# Mutating a minibinder against holo-[acyl-carrier-protein] synthase

The site on this Eubacteriales holo-[acyl-carrier-protein] synthase posed a mixed chemical problem: charged, flexible arginines lay beside phenylalanines and other nonpolar side chains. A binder had to accommodate both, although burying a charge without a partner is costly.

Target sequence: MLYTGIDLTEIDRIRRAARNPRFVTRVFSAEEQAYFAGQKDPFPSMAACFAAKEAFSKALGTGVRGFKLAEVSVVHDAFGAPRLRLSGAAAQRAEERGILELSLSLTHTDALAAAVVVAIGRPGLQEGV

Starting binder, 68 residues: MESAKELVKKVLGDDPEDIYKKLGYNEDNFKNQSPEMFYLPLSQYLEENGYEFDDDDLYDYVEELYEQ

Modelled complex:
């Protein structure tokens, strides 16, 4: 079973919201915050990470209820490719949906960040076409 | 300073579904997205239109909408 989600996030909205430290600490994991601290201009990456979390929630089809956005963390592998790491309630929701694998792609322009999440899951328990 | 709740009600109305759609989102249920997806465009709209508000008060109000 394939699940998909896509999100677009305006970078300027993130720049404005990030002036409030409550937004940053609620939305981003400690790993993500450390990643941003190493960048000259972190707002495109922040917007991309935010878009990734929203794309993930759309792929689940139940929204973000019952988990925190910081529990859906964007990390980078040894080749620099972005991946999602789930923790806490977000991991539980993915398990309940039967999610086996997640894939993430990110891009941005000067103004917009985009994220696509593709998930592979088990077929639903309720069969019948 | 008036509360963020009073400001939003005055400027955008009482119905969070209508507010969400006015902010450019066309979802069947705004609660299918994070409170932050509501907070981001709402805070931008109010600031761009010259309204003053406390960011934490606005964030609290948005979270309240998600708990209804």
């Amino acid at each position: 079973m394939l699940y998909t989600g896509i999100d677009l996030t305006e970078i300027d909205r993130i720049r404005r919201a990030a002036r409030n430290p409550r937004f940053v600490t609620r939305v981003f994991s400690a790993e993500e915050q450390a990643y941003f601290a190493g960048q000259k201009d972190p707002f495109p990456s922040m917007a991309a990470c935010f878009a990734a979390k929203e794309a993930f929630s759309k792929a689940l089809g139940t929204g973000v209820r019952g988990f925190k956005l910081a529990e859906v963390s964007v990390v980078h592998d040894a080749f620099g490719a972005p991946r999602l790491r789930l923790s806490g309630a977000a991991a539980q929701r993915a398990e309940e949906r039967g999610i086996l694998e997640l894939s993430l792609s990110l891009t941005h322009t000067d103004a917009l960040a985009a994220a696509v999440v593709v998930a592979i899951g088990r077929p639903g328990l309720q069969e019948g076409v | 300073m008036e509360s963020a709740k009073e400001l939003v009600k005055k400027v955008l109305g009482d119905d969070p579904e209508d507010i969400y759609k006015k902010l450019g989102y066309n979802e069947d249920n705004f609660k299918n997205q994070s409170p932050e997806m509501f907070y981001l465009p709402l805070s931008q709209y109010l600031e761009e239109n010259g309204y003053e508000f406390d960011d934490d008060d606005l964030y609290d109000y948005v979270e309240e909408l998600y708990e209804q």

All structures and binding effects here were computed, not measured. Each mutant was built from the best design so far, the parent, and compared with it.

## Lysine 31 to glutamate, aspartate 60 to tryptophan

The binder's loop residue Lys31 grazed target Arg65, while Asp60, in helix 4, formed a salt bridge with target Arg22. These mutations seemed highly unfavorable to predicted binding, and no reliable pose emerged. Losing the charge pair may have contributed.

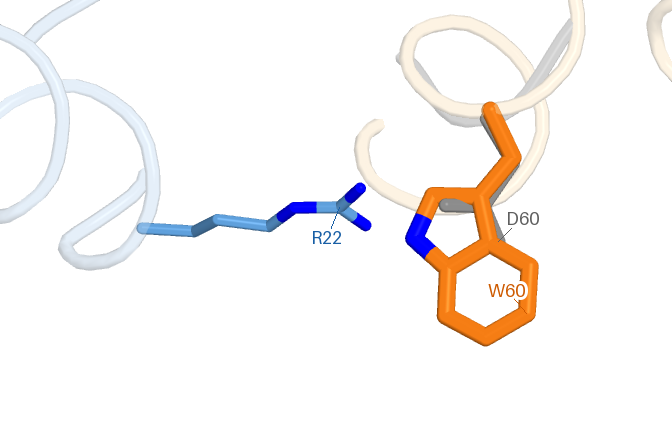
Aspartate 60 to tryptophan, overlaid on the parent's pose near target Arg22, with the old side chain gray, the new one orange and target residues blue. The close-ups each come from a single predicted structure, whose polar contacts are dashed; only those that persist from model to model count as bonds in the text.

## Glutamate 36 to glutamine, aspartate 56 to tyrosine

Glu36, in binder helix 3, lay against target Phe23, Val27, Phe50 and Leu69. Asp56, in helix 4, hydrogen-bonded to target Asn20 and made a backbone hydrogen bond with Arg22. With both replaced, the binder was expected to bind far worse, and its placement was uncertain. Tyrosine may have been too bulky for that polar contact.

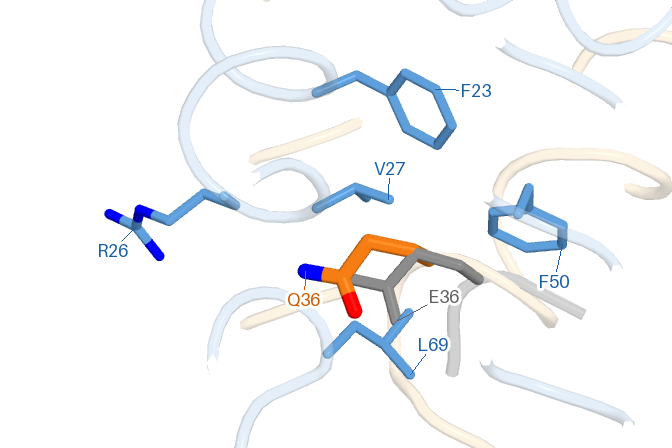
Glutamate 36 to glutamine, with target Phe23, Val27, Phe50 and Leu69.

## Glutamate 36 to tyrosine, tyrosine 59 to asparagine

Binder Glu36 faced that nonpolar patch, and Tyr59, in helix 4, rested on target Arg22, Phe23 and Arg26. The mutant greatly underperformed the parent in prediction, with no dependable pose. Asparagine probably could not replace a ring's broad contact.

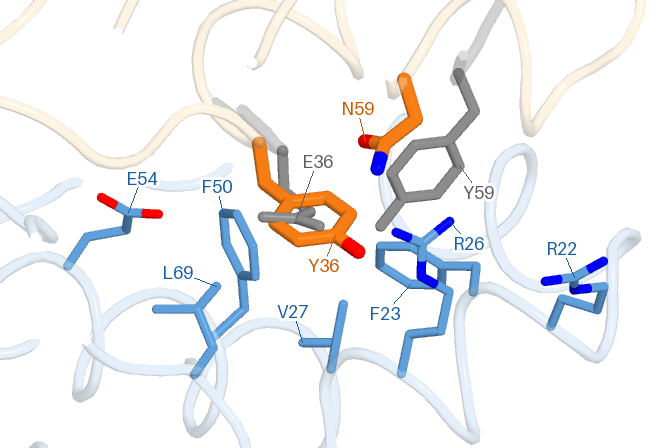
Glutamate 36 to tyrosine and tyrosine 59 to asparagine, with target Arg22, Phe23, Arg26 and Phe50.

## Methionine 37 to tyrosine, aspartate 56 to tyrosine

Met37, in binder helix 3, contacted target Phe50 and Glu54, while Asp56 held target Asn20 and Arg22. For this pair, computed binding was far lower and the pose unresolved. Either rigid ring could have crowded the interface.

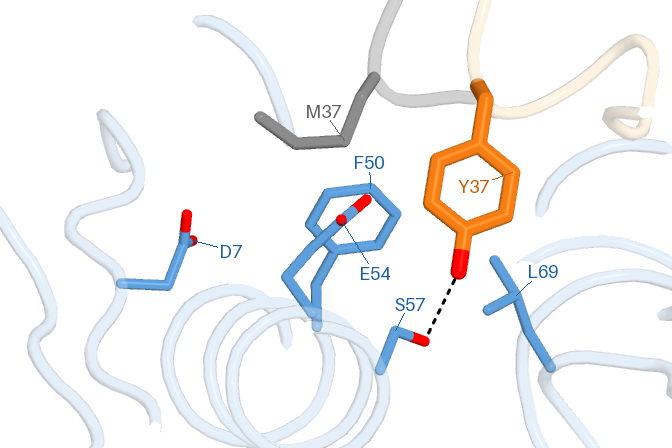
Methionine 37 to tyrosine, with target Phe50, Glu54 and Leu69.

## Serine 34 to glutamate, tyrosine 59 to glutamine

The binder's loop residue Ser34 hydrogen-bonded to target Glu54 and touched Val64 and Leu69; Tyr59 covered target Arg22, Phe23 and Arg26. Following these mutations, the modelled complex showed severely impaired binding and no trustworthy arrangement. The new glutamate may have repelled target Glu54, compounding the ring's loss.

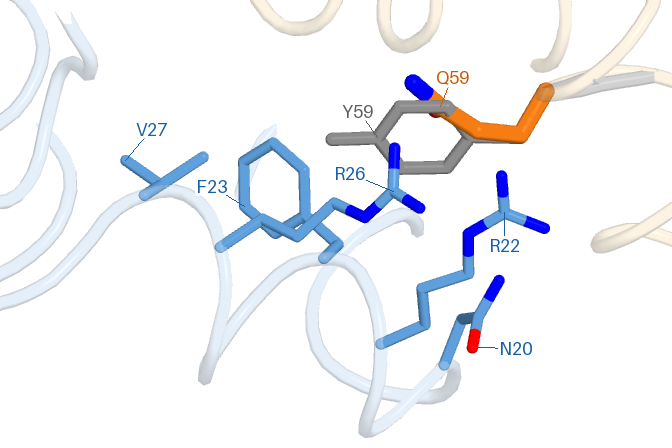
Tyrosine 59 to glutamine, overlaid on the parent's pose near target Arg22, Phe23 and Arg26.

## Glutamate 47 to tyrosine, tyrosine 59 to glutamate

Glu47, in binder helix 3, formed salt bridges with target Arg16 and Arg19, and Tyr59 lay on target Arg22, Phe23 and Arg26. The model suggested that the swap left affinity far lower, without a credible pose. Acid and ring apparently were not interchangeable, although both faced arginines.

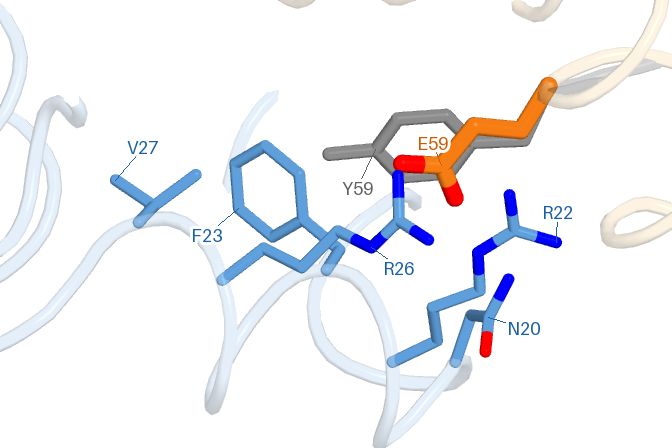
Tyrosine 59 to glutamate, overlaid on the parent's pose near target Arg22, Phe23 and Arg26.

## Leucine 23 to tyrosine, tyrosine 59 to glutamine

Leu23, in binder helix 2, only brushed target Arg13, whereas Tyr59 sat against target Arg22, Phe23 and Arg26. The combination seemed strongly unfavorable to predicted binding and gave no settled pose. Every replacement of Tyr59 had now accompanied a collapse, implicating its ring without isolating it.

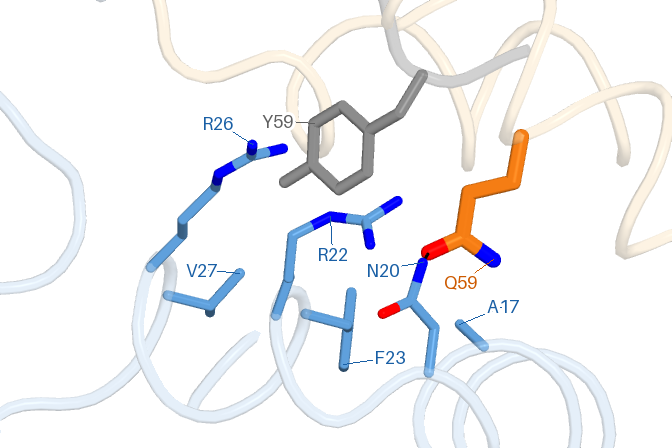
Tyrosine 59 to glutamine, with target Arg22, Phe23 and Arg26.

## Glutamate 36 to lysine, proline 41 to isoleucine

In binder helix 3, Glu36 met the patch around target Phe23, and Pro41 skimmed target Arg13. With both mutations, the binder was predicted to bind much worse and could not be placed reliably. Reversing the charge near target Arg26, or changing the helix's geometry, might have been responsible.

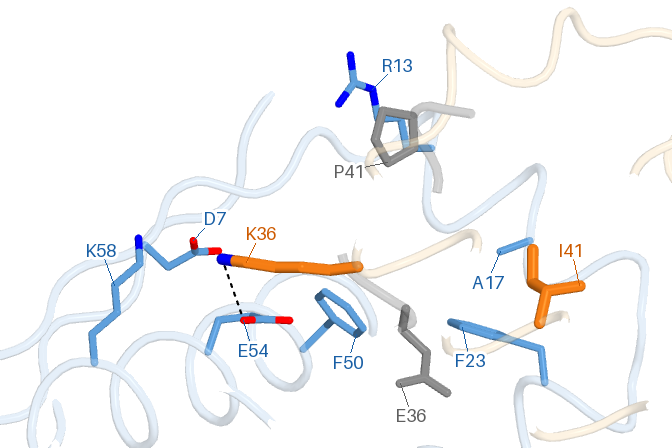
Glutamate 36 to lysine and proline 41 to isoleucine, with target Arg13, Phe23, Phe50 and Glu54.

## Glutamate 36 to isoleucine, aspartate 55 to glutamine

Binder Glu36 reached target Phe23, Val27, Phe50 and Leu69, while Asp55, in helix 4, leaned on target Asn20. This mutant underperformed the parent in the model. Ile36 kept only Phe23 and Val27, Gln55 barely reached Asn20 and Arg22, and binder Gln44 lost target Arg13. Despite some new contacts elsewhere, a shorter, branched side chain seemed to cover the nonpolar patch less well.

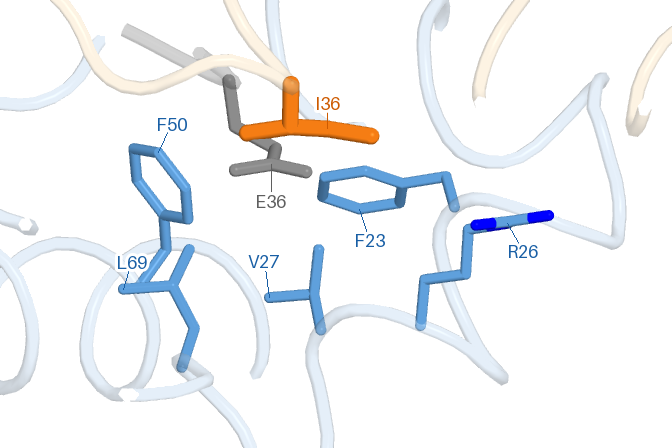
Glutamate 36 to isoleucine, with target Phe23, Val27, Phe50 and Leu69.

## Glutamine 44 to isoleucine, glutamate 48 to glutamine

In binder helix 3, Gln44 hydrogen-bonded to target Arg13 and lay against Arg13 and Arg16; Glu48 paired with Arg16. For these mutations, predicted binding was lower. Ile44 touched only Arg13, Gln48 made no lasting contact, and binder Leu40 lost target Ile14. Reduced contact with the arginines was a likely cause.

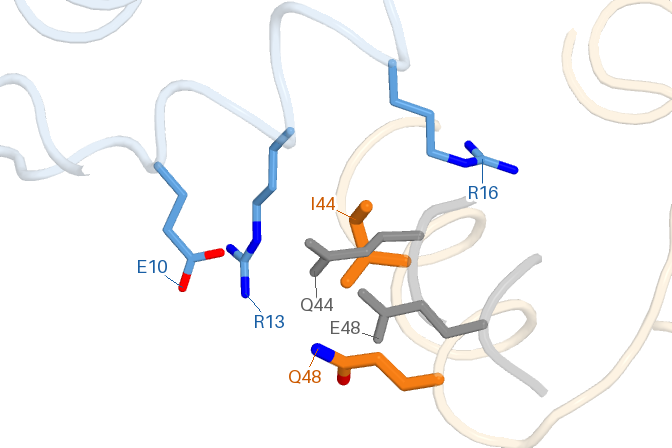
Glutamine 44 to isoleucine and glutamate 48 to glutamine, with target Arg13 and Arg16.

## Tyrosine 25 to phenylalanine, lysine 31 to arginine

In the binder's loop, Tyr25 hydrogen-bonded to target Arg13 and Lys31 grazed target Arg65. Following these mutations, the complex showed impaired binding in the calculation. Both new residues only brushed those partners, though binder Leu40 gained target Ala17. The missing hydroxyl offered the simplest explanation.

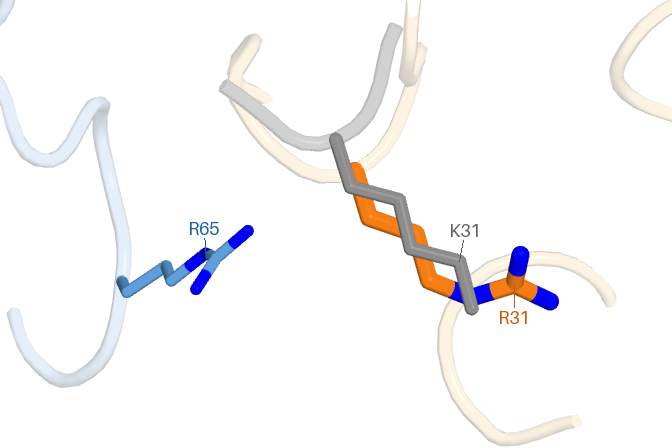
Lysine 31 to arginine, with target Arg65.

## Serine 43 to glutamate, aspartate 60 to glutamate

Ser43, in binder helix 3, scarcely touched target Arg16, and Asp60 paired with target Arg22. The model suggested that these mutations left affinity much lower, with no convincing pose. The contacts did not explain this, since both glutamates had arginines nearby.

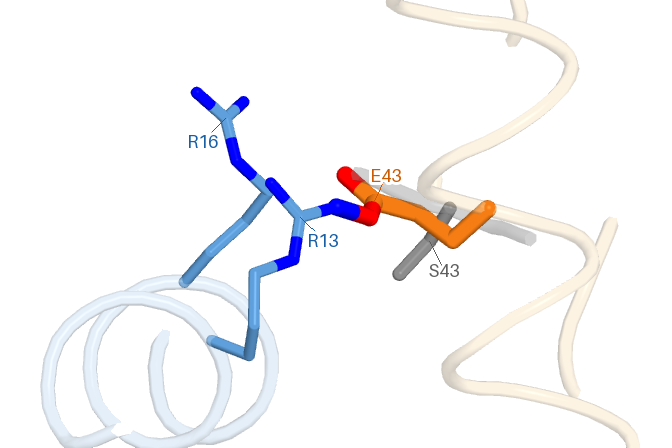
Serine 43 to glutamate, with target Arg13 and Arg16.

## Glutamine 44 to tyrosine, glutamate 47 to aspartate

Binder Gln44 engaged target Arg13 and Arg16, and Glu47 bridged to target Arg16 and Arg19. The pair seemed highly favorable to predicted binding, and this mutant became the parent.

Tyr44 gave up the hydrogen bond but spread across target Asp12, Arg13 and Arg16, while Asp47 kept the salt bridges. Elsewhere, binder Tyr39 gained a hydrogen bond to target Asn20, Leu23 a backbone hydrogen bond with target Arg13, and Met37 a contact with target Val64; Ser34 lost target Leu69. A flat ring may have suited the arginines better than glutamine or isoleucine, though neither mutation was tested alone.

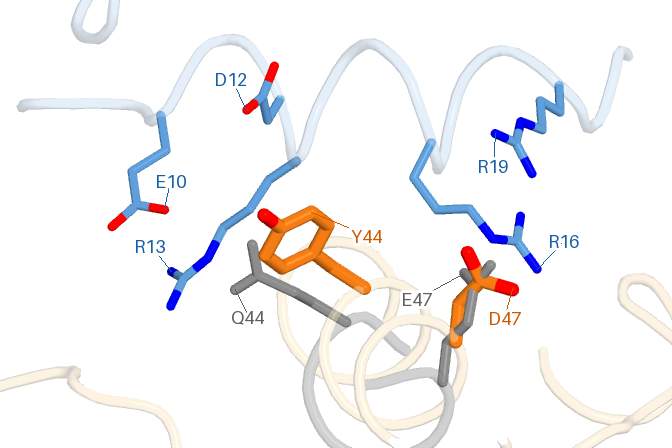
Glutamine 44 to tyrosine and glutamate 47 to aspartate, with target Asp12, Arg13, Arg16 and Arg19.

## Glutamate 36 to asparagine, glutamate 63 to methionine

In the new parent, Glu36 touched target Phe23, Val27 and Leu69, and Glu63, in helix 4, formed salt bridges with target Arg22 and Arg26. With both replaced, the binder was expected to bind far worse, and its pose was doubtful. Removing two acids near those arginines plausibly cost both attraction and packing.

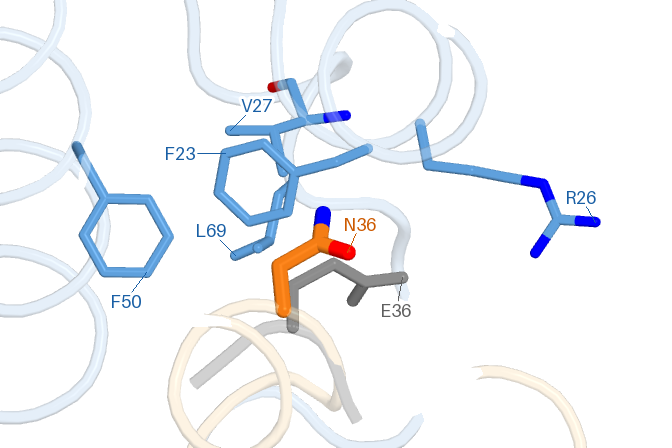
Glutamate 36 to asparagine, overlaid on the parent's pose near target Phe23, Arg26, Val27 and Leu69.

## Glutamine 33 to lysine, aspartate 56 to glutamine

The binder's loop residue Gln33 lightly touched target Val64; Asp56 hydrogen-bonded to target Asn20 and now formed a salt bridge with Arg22. The mutant outperformed the parent in prediction and replaced it.

Lys33 formed a salt bridge with target Glu54. Gln56 hydrogen-bonded to Asn20 and Arg22 and lay along the latter. Binder Tyr39 settled against target Asn20, while Leu23 lost its backbone bond. The gain may have come from the new charge pair, from glutamine's slender polar reach, or both.

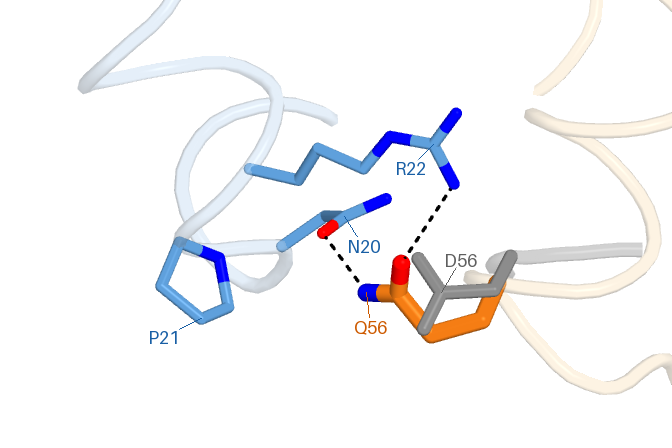
Aspartate 56 to glutamine, with target Asn20, Pro21 and Arg22.

## Leucine 40 to isoleucine, glutamate 63 to glutamine

Leu40, in binder helix 3, nestled among target Arg13, Ile14, Phe23 and Phe50, while Glu63 paired with target Arg22 and Arg26. For these mutations, computed binding was far lower.

Ile40 kept the same neighbors, but Gln63 only grazed Arg26. Binder Met37 lost target Val64 and Leu69, and Lys33 came near the like-charged target Lys58. The lost salt bridges were the likelier cause, although isoleucine's branching could also have shifted the helix.

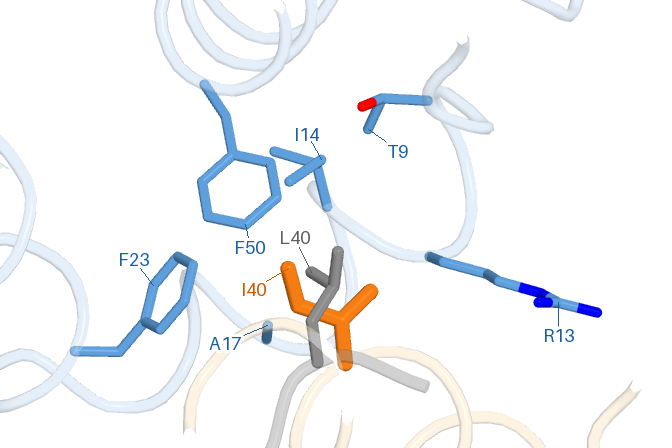
Leucine 40 to isoleucine, with target Arg13, Ile14, Phe23 and Phe50.

## What the predictions favored

The best design carried glutamine 33 to lysine, glutamine 44 to tyrosine, glutamate 47 to aspartate and aspartate 56 to glutamine. It had a confidently modelled interface and far better predicted binding than the start.

Final sequence: MESAKELVKKVLGDDPEDIYKKLGYNEDNFKNKSPEMFYLPLSYYLDENGYEFDDQDLYDYVEELYEQ

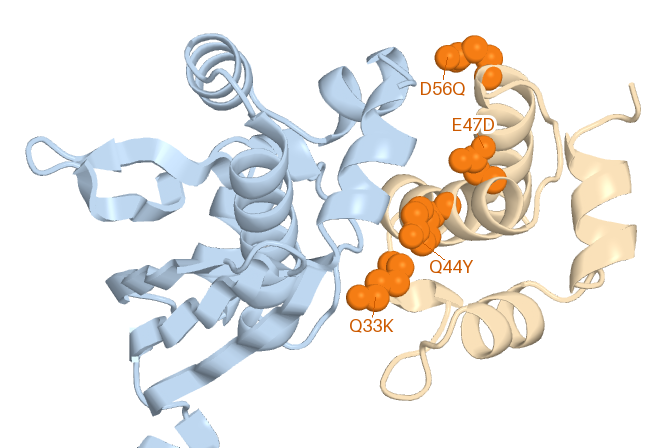
The final complex, with the target pale blue, the binder pale orange and the mutated side chains as orange spheres.

Because mutations came in pairs, preferences at single positions remained inferences. The predictions favored a nonpolar center, with binder Met37, Tyr39 and Leu40 covering the region around target Phe23 and Phe50. Beside it, glutamate at binder position 36 fared better than every alternative tried.

The target's arginines appeared to want both rings and acids: binder Tyr44 against target Arg13, Tyr59 against Arg22 and Phe23, Asp47 and Asp55 toward Arg16, Asp60 toward Arg22, and Glu63 toward Arg22 and Arg26. At the edges, the favored design placed Lys33 opposite target Glu54 and Gln56 beside target Asn20.

The predictions argued against removing the ring at binder position 59, the hydroxyl at 25 or the charge at 63, placing tyrosine at 56, or putting an acid near target Glu54. Even conservative mutations deserved caution, since keeping a charge or a set of neighbors did not ensure that predicted binding survived.